Mutating a minibinder against a DUF3168 protein

The binder covers a face of β-strands, and the loops around it, on a DUF3168 domain-containing protein from Bacillota. This surface mixes aromatic and aliphatic side chains with polar and charged ones.

Target sequence: MNVRERLIAALAPMGLEVRLQGSIAENEPLPESFLTYFIVDSPDGNSYEDGPLVSYIRIQLVLYSTKMSFLNSLPQQIFVACRNAGFIRDSRGRDLGYEGDHYGWSMNFITTERNF

Starting binder, two helices joined by a loop: SLEKLRQLRRDFKRKIKDLWDDFTDETPRIIGGGGEFNRKAAQVYKDQEKILEQYLKDVREERAKN

Co-folded model of the target and the binder:
């Protein structure tokens, strides 16, 4: 599986709608709870010569919910699922506060690109 | 020198990390504005390329010093 497929498979047991960040239309009705993801290939500079650079895949994952109780419990479950799928937390989770009707919780991960 | 090359790599990694930290601080608030998000994503890729090009140039110059 590529990284996107691996991420989506890891998140599937949560039972939440998962959307690519930036794919949600203006005025589109939002679910009570959902996840967005954004995946980027970043150079890490391990090579200092003309050889190939080692790249890391950076992932921004955001949990949005109208229910604060979900933000108290789901981030840990999501972290465990992502860790078991080979994603390493890149930073602490981040409370985004209340935005519109939803609370948000941002989670950043890294992984190396591998097919299983 | 090996010490200078290690510093260049460390500085490069920090610049890339800072760039993405800024992006991930701002973009979660852009839920329904896909055009705005996509423009910011394109800019961060462009900035990554600039940082990489400068890093590779600096590495080549340092190696040329023997």

All structures and outcomes here are computed, with binding changes judged from predicted interfaces and never measured in the lab. Each mutant is made from the running best and compared with it.

What does P28A do near the end of the binder's first helix? The mutant ranks about the same and is not kept. Pro28 lies against the target's Gln60, Val62 and Leu96, with a backbone hydrogen bond to Tyr64. Alanine retains that bond and the Leu96 contact, so the ring's other contacts seem dispensable.

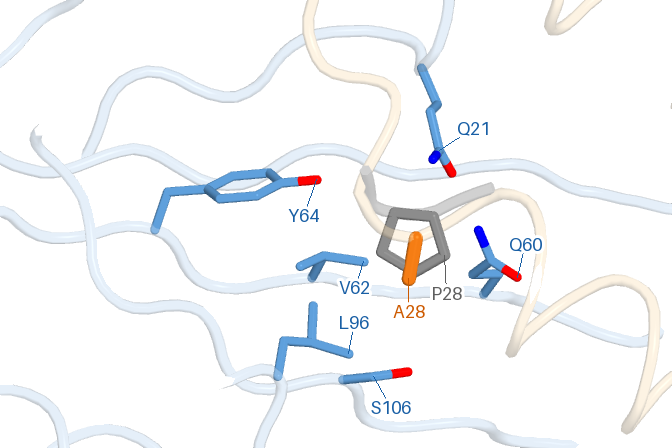
P28A near the target's Gln60, Val62, Tyr64 and Leu96, with the old side chain gray, the new one orange and target residues blue. These views use one predicted model apiece and draw its polar contacts as dashes; the text follows the consensus of the predictions, so the two can differ.

How does A41I fare in the second helix? It ranks far worse and is dropped. Ala41 rests on the target's Phe38, and with isoleucine the prediction cannot place the binder reliably. A branched side chain may be too bulky here, though there are no dependable new contacts to confirm this.

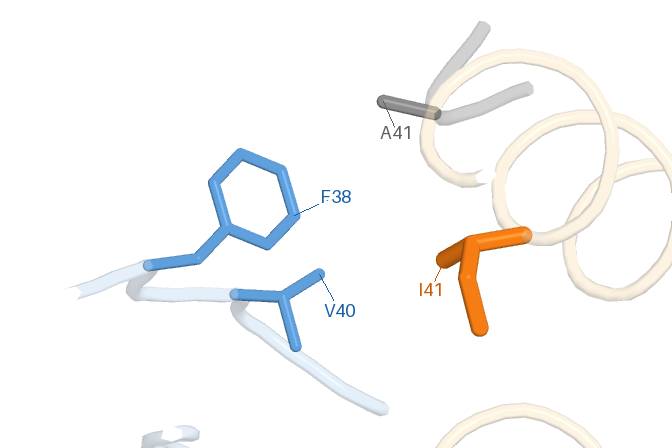
A41I, laid onto the earlier design's pose, beside the target's Phe38 and Val40.

What about Y45K, one turn along? The predicted effect is positive, and this becomes the running best. Both side chains touch the target's Val40, lysine presumably through its carbon chain. The binder's Gln48 gains a hydrogen bond to the target's Asp41 backbone, and its Leu52 reaches Pro43. A slimmer residue may let this helix settle closer.

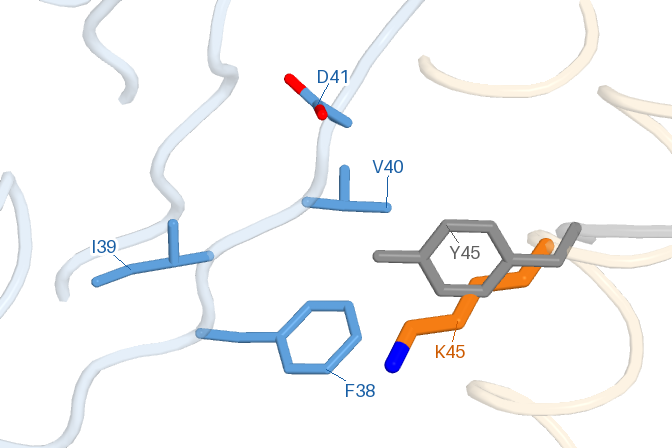
Y45K with the target's Phe38, Val40 and Asp41.

What happens when I31R and Q48T come together? The mutant scores below the running best and is discarded. In the binder's loop, Ile31 touches the target's Leu30 and Tyr64; arginine keeps Tyr64 and adds a backbone bond to Gly22, but loses Leu30. Threonine at 48 trades glutamine's hydrogen bonds to Asp41 and Ser42 for contact with Pro43. Either mutation could be responsible.

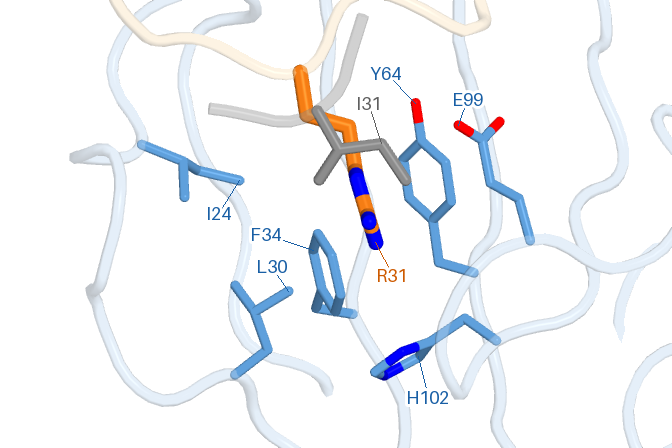
I31R among the target's Leu30, Phe34 and Tyr64.

How do K17R and Y55F perform as a pair? They are expected to help, and both are carried forward. Lys17 has no steady partner, while arginine grazes the target's Asp44 and Arg58. Tyr55 hydrogen-bonds to the target's Gly45 backbone; phenylalanine, lacking the hydroxyl, meets Leu53 instead. That nonpolar pairing is plausible, but neither mutation can be credited alone.

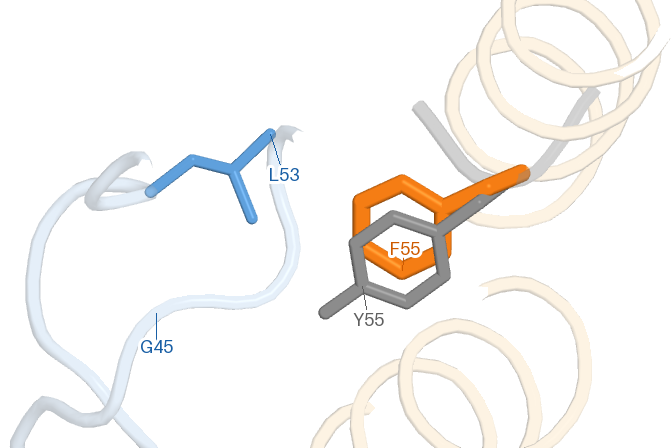
Y55F with the target's Gly45 and Leu53.

What follows from I30H in the binder's loop? The mutant ranks far worse and is left behind. Both residues make the same backbone bond to the target's Gln21, so the local contacts do not explain it. Elsewhere, the binder's Phe23 leaves Phe38, and its Thr24 loses packing against Gln60 and Asn108. Isoleucine may support the shape of this end of the binder.

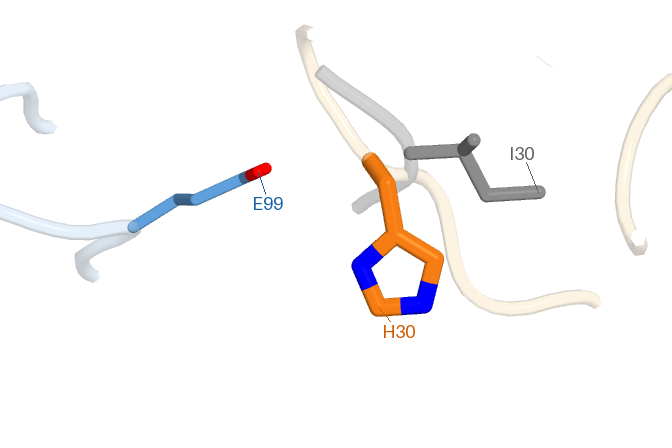
I30H with the target's Glu99.

Where does Q48M leave the design? It scores above the running best and replaces it. Glutamine's hydrogen bonds to the target's Asp41 and Ser42 disappear, while methionine spans Val40 and Pro43. The binder's Ile16 also reaches Pro43, and its Trp20 reaches Ile59. A long, flexible, nonpolar chain appears to suit this patch better than an amide.

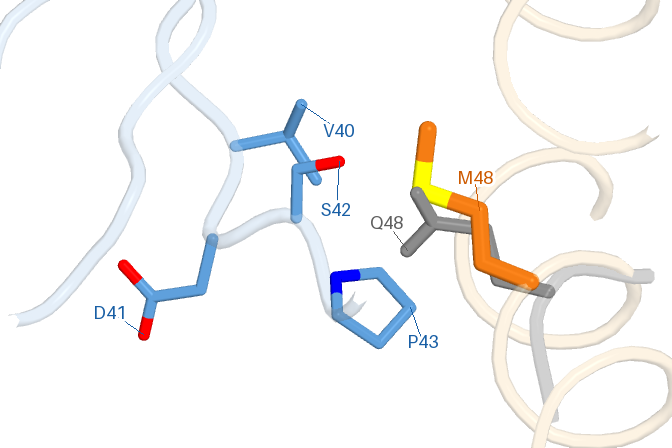
Q48M with the target's Val40, Asp41, Ser42 and Pro43.

How does P28A behave in this new background? The predicted effect is neutral, and proline stays. Alanine again gives up the target's Gln60 and Val62 while holding Tyr64 and Leu96. The binder's Arg29 now also touches Leu96, perhaps offsetting the loss.

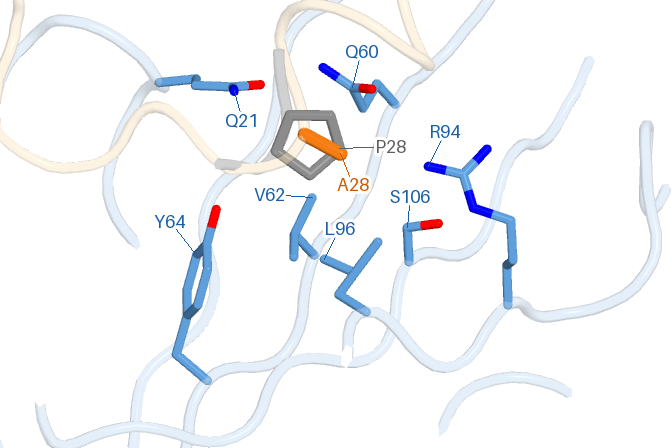
P28A with the target's Gln60, Val62, Tyr64 and Leu96.

What does the charge reversal R9E do in the first helix? It ranks level with the running best and is not adopted. Arginine leans on the target's Tyr48, and glutamate touches both Tyr48 and Ser47. Neither forms a salt bridge in this comparison, which may be why the charge matters little.

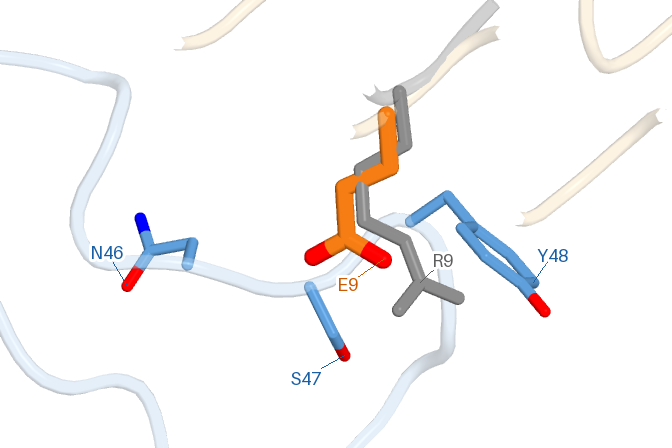
R9E beside the target's Ser47 and Tyr48.

And L52D in the second helix? The ranking hardly moves, so leucine remains. Aspartate touches the target's Pro43 just as leucine does, although the binder's Arg29 loses its salt bridge to Glu99. Tolerance of a charge suggests that position 52 is partly exposed to water.

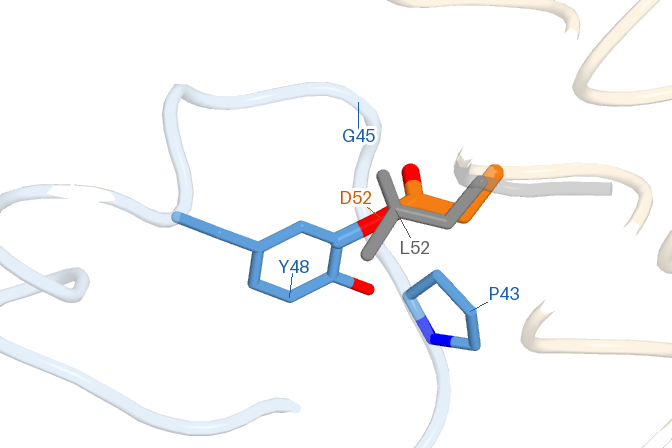
L52D near the target's Pro43, Gly45 and Tyr48.

What comes of G34V at the start of that helix? It scores about even and is not retained. Glycine only brushes the target's Gly22 and Ile24, whereas valine sits against Gly22. There seems to be room for a side chain, but little reward.

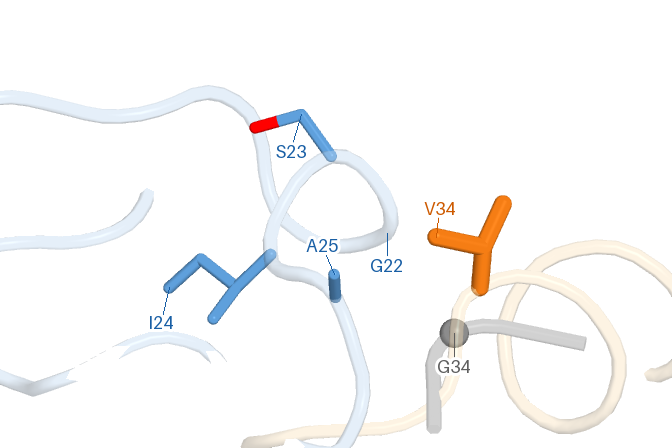
G34V beside the target's Gly22 and Ile24.

What if R17K is combined with P28A? No real change is predicted, and the running best stands. In that design, Arg17 forms a salt bridge and a backbone hydrogen bond with the target's Asp90, but lies near the like-charged Arg58. Lysine only skims both, and Ala28 again keeps Tyr64 and Leu96. Since P28A alone is neutral, the Asp90 bridge probably adds little overall.

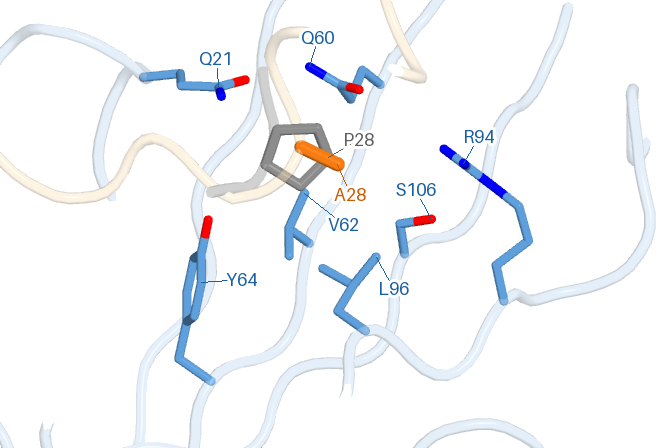
P28A, made alongside R17K, with the target's Gln60, Val62, Tyr64 and Leu96.

How does P28F compare? It is expected to hurt and is rejected. Phenylalanine keeps the same Tyr64 and Leu96 contacts as alanine, but the binder's Thr24 also loses the target's Asn108, and its Ile16 loses Pro43. As alanine is tolerated, the likely trouble is a large ring displacing the first helix.

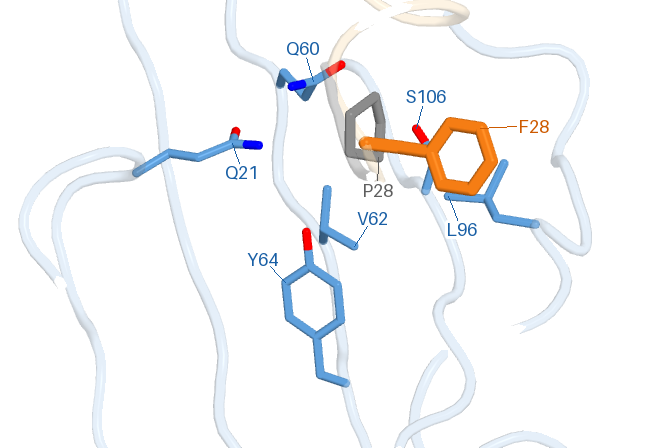
P28F among the target's Gln60, Val62, Tyr64 and Leu96.

What does L2S do at the binder's N-terminus? The mutant ranks much the same and is set aside. Leucine makes only glancing contact with the target's Tyr48, as serine does with Asp50, so this position appears peripheral.

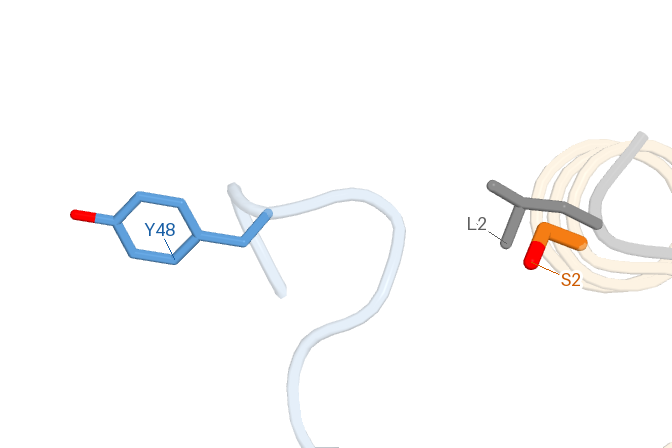
L2S near the target's Tyr48.

What is the result of G33R with M48L? The predicted effect is negative, and neither is kept. Gly33 scarcely meets the target, while arginine hydrogen-bonds to the backbone of its Ala25, Glu26 and Glu28. However, the binder's Thr27 loses its bond to Gln21, and Leu48 keeps Val40 without reaching Pro43 as methionine does. The two effects cannot be separated, but added hydrogen bonds clearly do not guarantee a better ranking.

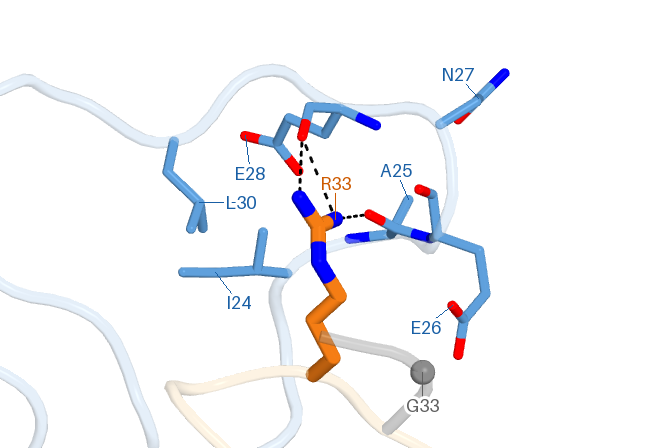
G33R along the target's Ala25, Glu26, Glu28 and Leu30.

How does F23M fare in the first helix? It scores far below the running best and is dropped. Methionine still touches the target's Phe38, but the binder's Thr24 loses Asn108 and its Lys45 loses Val40. A flat aromatic ring probably fits against Phe38 and braces its neighbours in a way a flexible chain cannot.

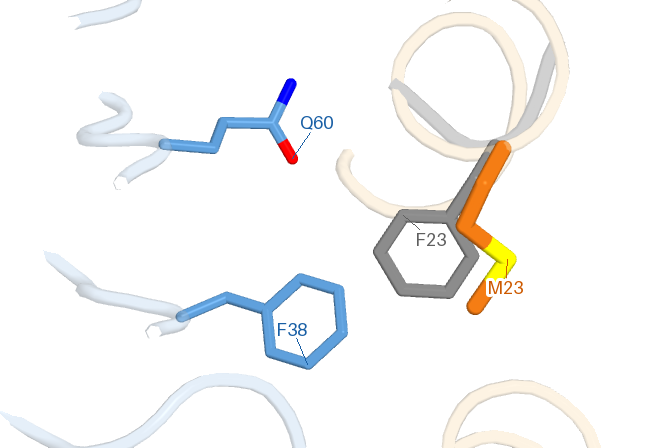
F23M with the target's Phe38 and Gln60.

The best design overall carries K17R, Y45K, Q48M and Y55F. It ranks far better than the start, and its predicted interface is confident.

Final sequence: SLEKLRQLRRDFKRKIRDLWDDFTDETPRIIGGGGEFNRKAAQVKKDMEKILEQFLKDVREERAKN

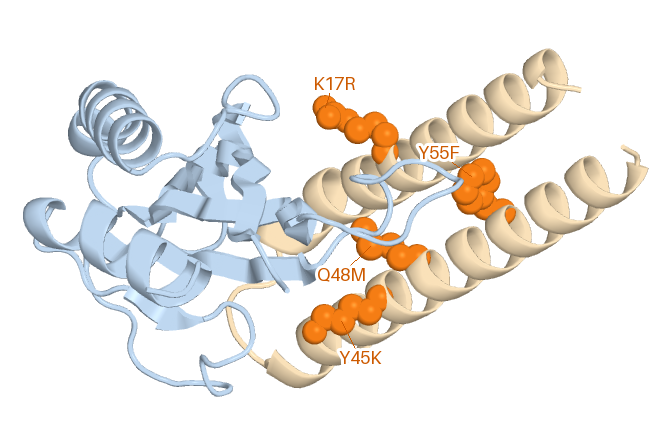
The final complex, with the target pale blue, the binder pale orange and side chains that differ from the start as orange spheres.

For this target, the predictions favor close nonpolar cover of Phe38, Val40 and Pro43. The binder's Trp20, Phe23, Phe37 and Ala41 surround Phe38, with an aromatic ring preferred at 23 and a small residue at 41, although Trp20 and Phe37 are untested. Over Val40, long flexible chains do well: lysine at 45, and methionine at 48, which also reaches Pro43. Arg17 and Phe55 are supported only as a pair.

Polar contacts border this core, from the binder's Thr24 to the target's Asn108, Asp25 to Arg94, and Thr27 to Gln21 and Gln60. The predictions favor preserving them, along with proline or alanine at binder position 28 and isoleucine at 30, while positions 2, 9, 34 and 52 tolerate the changes tried. They weigh against bulk at 28 or 41, histidine at 30 and methionine at 23, and against the pairs that put arginine at loop position 31 or 33 while shortening residue 48.